The target is a DUF6894 family protein from Methylobacterium.

Target sequence: MYQRYFFDLTDGLTTIRDDRGVEVYGLSMAVLYAREAVEEMRQSGELIQFGDDWQFLVRTDDGTVLATVDVSGVYSLN

Starting nanobody, numbered sequentially along the chain: DVQLVESGGGLVQPGGSLRLSCAASGFTFSSYDMGWFRQAPGKEREFIGSIDRSGGETYYAVSEKGRFTISRDNSKNTLYLQMNSLRPEDTAVYYCAANNRRHFWIIWDYWGQGTLVTVSS

This is the structural model for those sequences.
């Protein structure tokens, strides 16, 4: 099912909120998108400014977190 | 040298319309996704919507409920926001923003200085 997922970046204290999100088919595709975003950040050098504690929260618009993807690319489903 | 300059703000009566413009310079406009934000006094900045770099896809925050339309003219390096059926609660400073990320939209690289919209009778 197609659904809009949002990808907030956080270290548990500071959160950079995703205002737009991406509409994709299912949670597995949303996790893949988040892992690709981490890789883009790695290739651009942006990950140097984020420590090991940072991760993407894959959520719906109501704030329900369905998965996390850390900046190393390791993920967990909720 | 990057500049985003909003214009078209002003005083308008409830129910009226305004068209805001955002003129871009110092970067390849057609390579950037664009967004509109607003901030009312004492409130957090609110996302209004975005348009992709080709102009083919727009996304609007649920709160705007079809009153606003985003468009862009890449030949003129200009982003637009058409606002209809304006209400007093639309009173805010309106900002445009830009980024060129494929997979990461939560960090906006460039911001304008804003244009004030006041909706009052």
């Amino acid at each position: 099912m197609y659904q809009r997922y949002f990808f907030d970046l956080t270290d548990g204290l500071t959160t950079i909120r995703d205002d737009r999100g991406v509409e994709v088919y299912g949670l597995s595709m949303a996790v893949l998108y988040a892992r690709e975003a981490v890789e883009e950040m790695r290739q651009s050098g942006e990950l140097i400014q984020f420590g090991d504690d940072w991760q993407f929260l894959v959520r719906t618009d109501d704030g329900t977190v369905l998965a996390t993807v850390d900046v190393s690319g390791v993920y967990s489903l909720n | 040298d990057v500049q985003l300059v909003e214009s078209g703000g002003g005083l308008v009566q409830p129910g009226g319309s305004l068209r805001l413009s955002c003129a871009a310079s110092g970067f390849t406009f057609s390579s950037y996704d664009m967004g509109w934000f607003r901030q009312a006094p004492g409130k957090e900045r609110e996302f209004i919507g975005s348009i992709d770099r080709s102009g083919g896809e727009t996304y609007y925050a649920v709160s705007e409920k079809g009153r606003f339309t985003i468009s862009r003219d890449n030949s003129k390096n200009t982003l637009y926001l058409q606002m209809n059926s304006l209400r007093p609660e639309d009173t805010a400073v309106y900002y445009c923003a830009a980024n060129n990320r494929r997979h990461f939209w939560i960090i906006w690289d460039y911001w304008g200085q804003g244009t004030l919209v006041t909706v009052s009778s």

All structures and binding effects described here come from computation rather than measurement.

When the CDR3 replacements R101F and I106A are introduced into the starting design, predicted binding improves. Binder Phe101 trades the arginine's salt bridge to target Glu46 for packing against Glu40 and Glu46. Ala106 still meets target Ile16 and Asp18 but no longer reaches Leu9 or Arg17. Neither replacement can be credited alone, and the pair becomes the baseline.

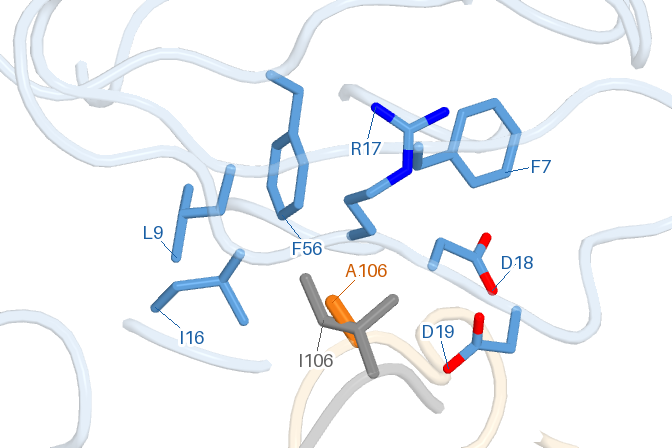
I106A near target Leu9, Ile16, Arg17 and Asp18, with the old side chain gray, the new one orange and target residues blue. In every panel, a dashed line is a polar contact in that particular model; the text goes by what most predictions agree on, which may be fewer bonds.

Against this baseline, the F101H variant roughly ties on predicted affinity. Histidine preserves the packing against target Glu40 and Glu46 and adds a hydrogen bond to Glu46, suggesting that either flat ring suits this surface. Phe101 stays.

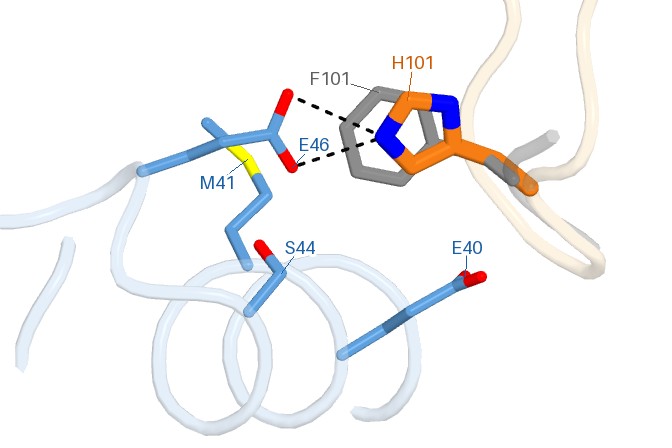
F101H beside target Glu40 and Glu46.

With F101L and H103Q in place, the binder is predicted to fall far short of the baseline. The original His103, in CDR3, lies against target helix residues Tyr33, Glu36 and Ala37 and hydrogen-bonds to Glu40. Removing both rings may undermine this patch, but the variant cannot be placed reliably, so its contacts are unknown. It is set aside.

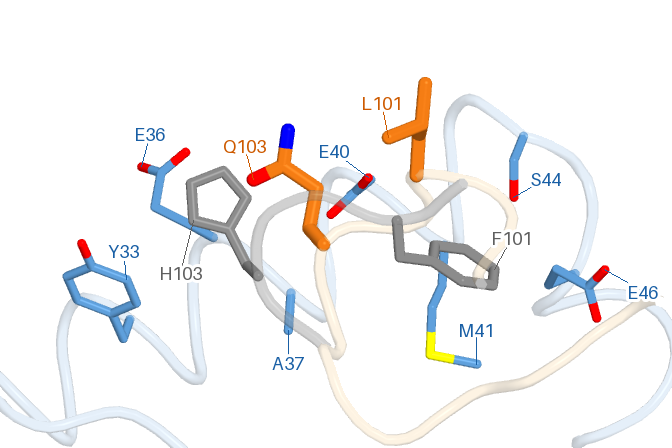
F101L and H103Q laid onto the earlier pose, near target Tyr33, Glu36, Glu40 and Glu46.

W105Q and A106K, placed in the baseline's CDR3, shift predicted binding sharply for the worse and are dropped. Before the change, binder Trp105 covers target loop residues Arg20, Gly21 and Val22, while Ala106 touches Ile16 and Asp18. A long, charged lysine may fit poorly here, although no dependable binding geometry emerges to support that inference.

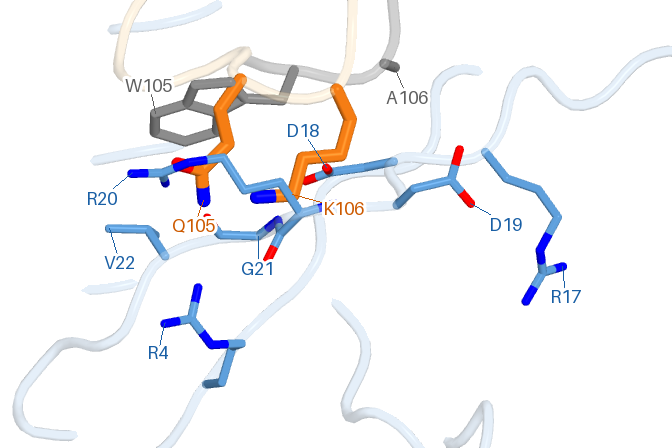
W105Q and A106K superposed on the earlier pose, along target Arg17 to Val22.

When S50D in CDR2 is introduced with A106V and I107F in CDR3, predicted binding weakens. Binder Asp50 gains a salt bridge to target Arg20, and Val106 keeps the alanine's partners. Phe107, however, loses the isoleucine's contact with target Phe50 and only grazes Glu46, while binder Trp105 leaves target Gly21. These losses may outweigh the new charge pair, and the baseline stands.

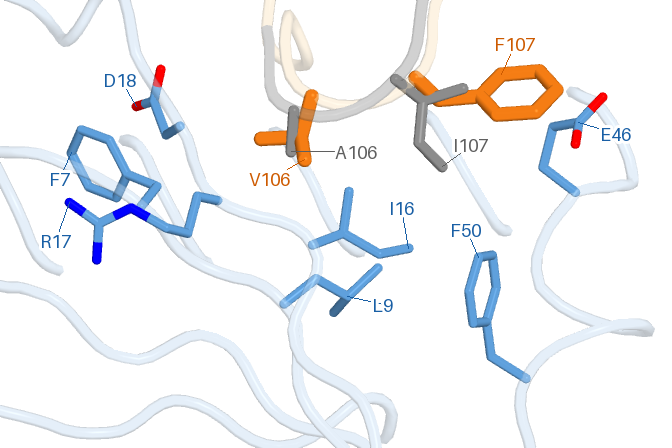
A106V and I107F with target Ile16, Asp18, Glu46 and Phe50.

Against the baseline, the W105T variant wins on predicted affinity and is carried forward. Threonine gives up target Gly21 and Val22, stays against Arg20 and hydrogen-bonds to Asp18. Target Arg20 also gains a salt bridge with binder Asp33 in CDR1 and contact with binder Ser50. A small polar side chain plausibly suits this charged loop better than a bulky indole, despite some lost contacts at binder positions 103, 106 and 107.

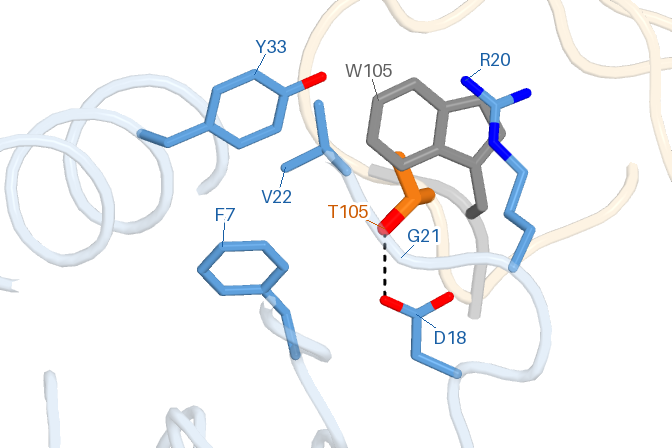
W105T beside target Asp18, Arg20, Gly21 and Val22.

With F104V in CDR3, the binder is predicted to outperform the baseline, and it takes over that role. Phenylalanine reaches target Leu9, Met41 and Phe56 and makes a backbone hydrogen bond to Glu40, whereas valine rests only on Ala37 and Met41. A compact hydrophobic group may sit more comfortably against the helix, though the contacts alone do not explain the gain.

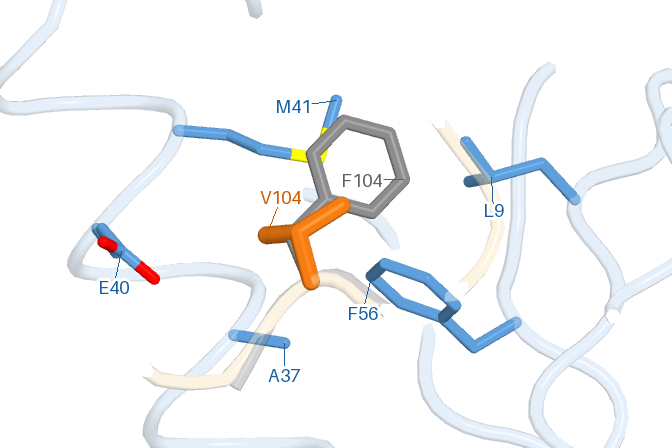
F104V among target Leu9, Ala37, Met41 and Phe56.

F101S and T105S, placed together in the baseline, shift predicted binding unfavorably. Binder Ser101 exchanges ring packing for a hydrogen bond to target Glu40. Ser105 retains the bond to target Asp18 and adds a backbone bond to Arg20. Lost nonpolar surface may cost more than these bonds return, but this step does not separate the two replacements. Neither is kept.

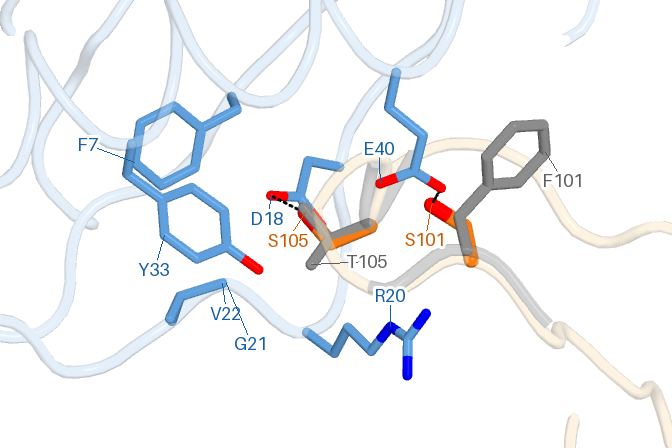
F101S and T105S with target Asp18, Arg20 and Glu40.

When Y59F in CDR2 and H103R are introduced, predicted binding weakens greatly, and both are discarded. Binder Phe59 holds target Arg4 and Arg20 but loses Phe6, while Arg103 keeps the histidine's helix contacts and adds a backbone bond to target Tyr33. Elsewhere, binder Trp108 parts from target Arg20, and binder Asp109 approaches target Glu46, where like charges may repel.

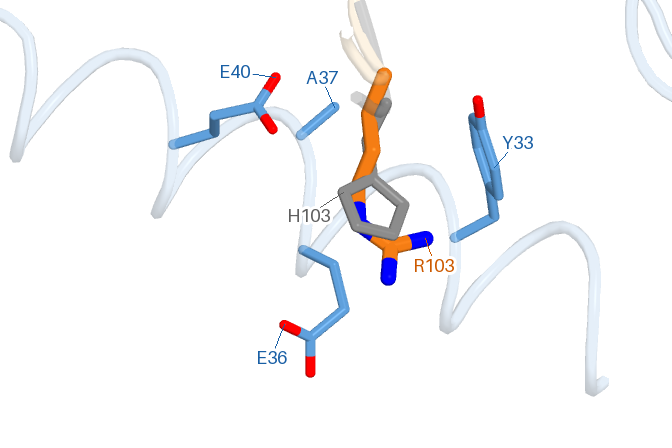
H103R against target Tyr33, Glu36, Ala37 and Glu40.

Against the baseline, the variant combining Y59F, F101S and T105S loses heavily on predicted affinity and is rejected. The serines bond as before, and binder Phe59 retains the tyrosine's packing with target Arg4, Phe6 and Arg20. Because the serine pair alone costs less, the additional penalty points to the missing tyrosine hydroxyl, although the contacts do not reveal its role.

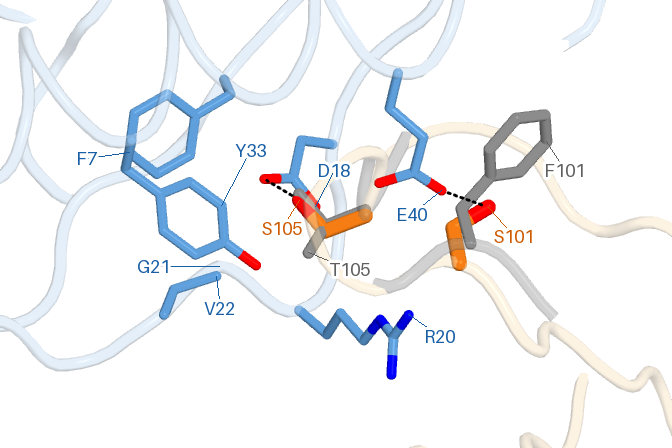
T105S and F101S near target Asp18, Arg20 and Glu40.

With F101Q in place, the binder is expected to underperform the baseline. Glutamine hydrogen-bonds to target Glu46 but lacks the ring's packing across Glu40 and Glu46, and binder Asp109 again nears target Glu46. A polar bond appears to be an inadequate substitute for that packing, so Phe101 remains.

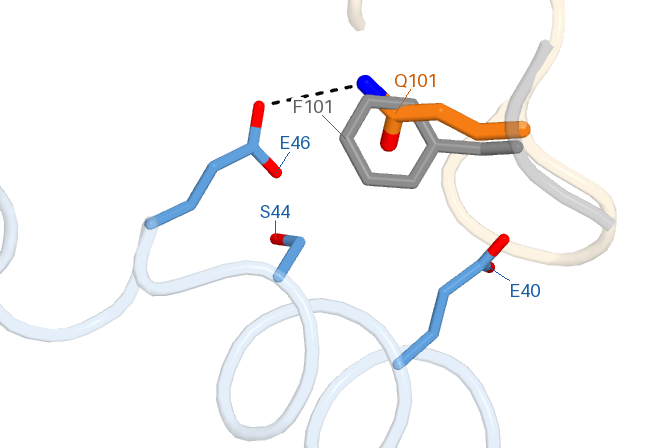
F101Q beside target Glu40, Ser44 and Glu46.

F101H, placed in the baseline that now carries Val104 and Thr105, leaves predicted binding about where it was and is not adopted. Like glutamine, histidine bonds to target Glu46, but it also lies against both Glu40 and Glu46. The comparison supports the inference that the ring matters more than the hydrogen bond.

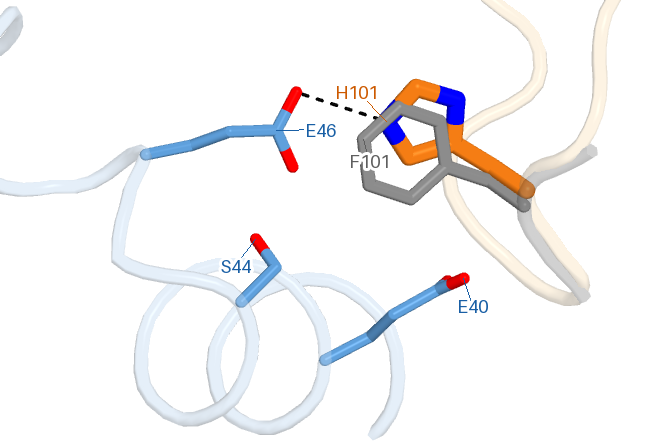
F101H with target Glu40, Ser44 and Glu46.

When V104A is introduced, modelled binding weakens. Alanine keeps target Met41 and gains a backbone bond to Glu40 but no longer reaches Ala37. Binder Phe101 and Ile107 pick up contact with target Met41, apparently without compensating. Valine is retained, its size seemingly a better fit than either alanine or phenylalanine.

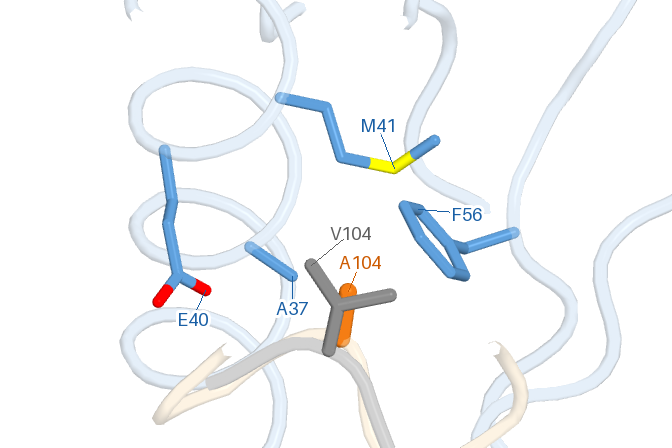
V104A near target Ala37, Glu40 and Met41.

Against the baseline, the variant with F101S and A106I loses by a wide margin on predicted affinity and is not kept. It removes the ring lying on target Glu40 and Glu46 and enlarges the side chain beside target Asp18. Its position on the target is too uncertain to assign new contacts or apportion the loss.

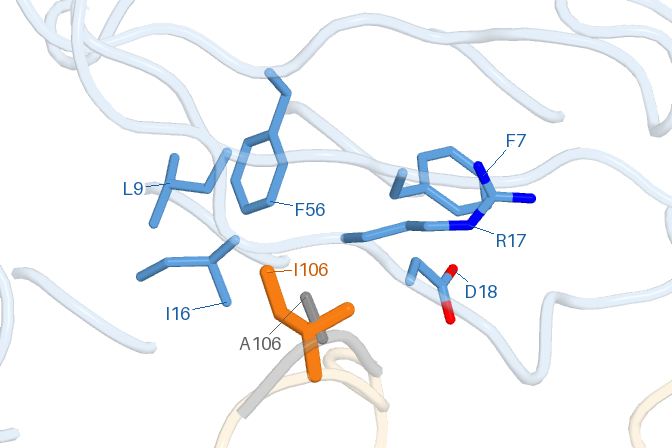
A106I near target Leu9, Ile16, Asp18 and Phe56.

With N99S, R102A and A106I in CDR3, the binder is predicted to surpass the baseline, and all three are carried forward. Binder Ser99 hydrogen-bonds to target Arg20, which asparagine only brushes. Ala102 preserves the backbone bonds to target Tyr33 and Glu40, which need no arginine side chain. Ile106 extends beyond target Asp18 to the hydrophobic Leu9, Ile16 and Phe56. Both added bonding and fuller packing could contribute, but this step isolates neither.

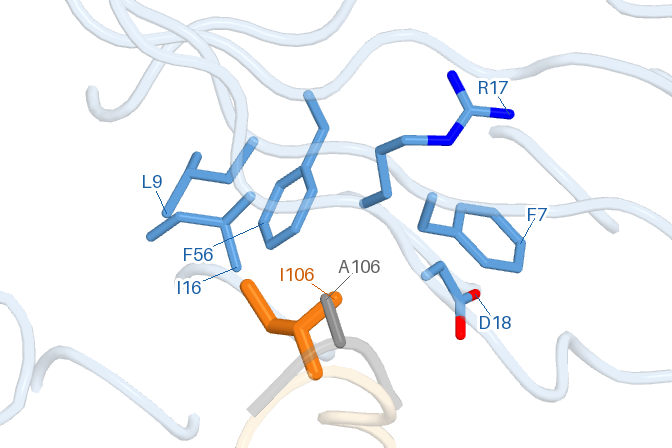
A106I among target Leu9, Ile16, Asp18 and Phe56.

Y59F and T105S, placed in this new baseline, shift predicted binding strongly for the worse and are left out. Binder Phe59 still meets target Arg4, Phe6 and Arg20, and Ser105 still bonds to target Asp18 and Arg20. Binder Val104 loses its backbone bond to target Glu40, but such modest changes do not readily explain so large a drop.

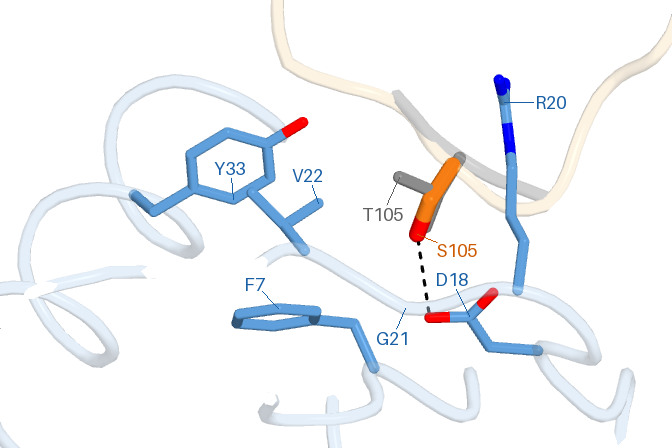
T105S beside target Asp18 and Arg20.

The best design in the series carries N99S, R101F, R102A, F104V and W105T, with position 106 back at isoleucine, and is predicted to bind far better than the start through a confidently modelled interface.

Final sequence: DVQLVESGGGLVQPGGSLRLSCAASGFTFSSYDMGWFRQAPGKEREFIGSIDRSGGETYYAVSEKGRFTISRDNSKNTLYLQMNSLRPEDTAVYYCAASNFAHVTIIWDYWGQGTLVTVSS

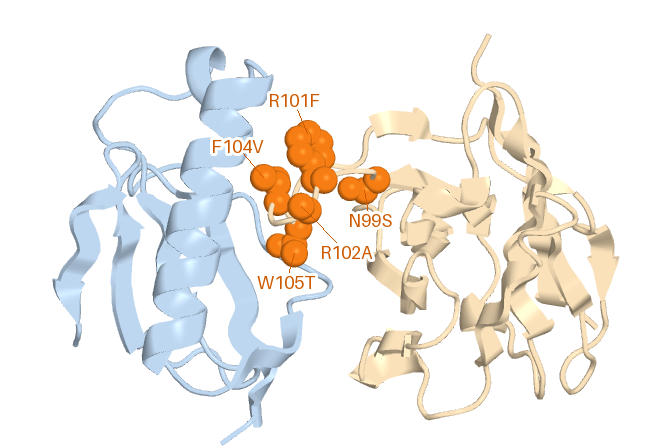
The final complex, with the target pale blue, the binder pale orange and side chains that differ from the start as orange spheres.

The predictions favor a binder whose CDR3 spans the target's acidic helical surface and its Asp18 to Arg20 loop. On the helical side, they prefer a ring at binder position 101, either phenylalanine or histidine, and a compact valine at 104, with Ala102 and His103 supplying backbone bonds. On the loop side, they prefer threonine to tryptophan at 105. The best design also sets Ile106 against a hydrophobic patch, though its separate contribution is unresolved, and surrounds target Arg20 with binder Asp33, Phe47, Ser50, Tyr59, Ser99 and Trp108.

The predictions disfavor glutamine at 101, alanine or phenylalanine at 104, and removal of the Tyr59 hydroxyl. Serine at 101 or 105, lysine at 106 and replacements of His103 also warrant caution, although they appear only in combinations. Added hydrogen bonds or salt bridges do not reliably raise predicted affinity when packing is lost in exchange.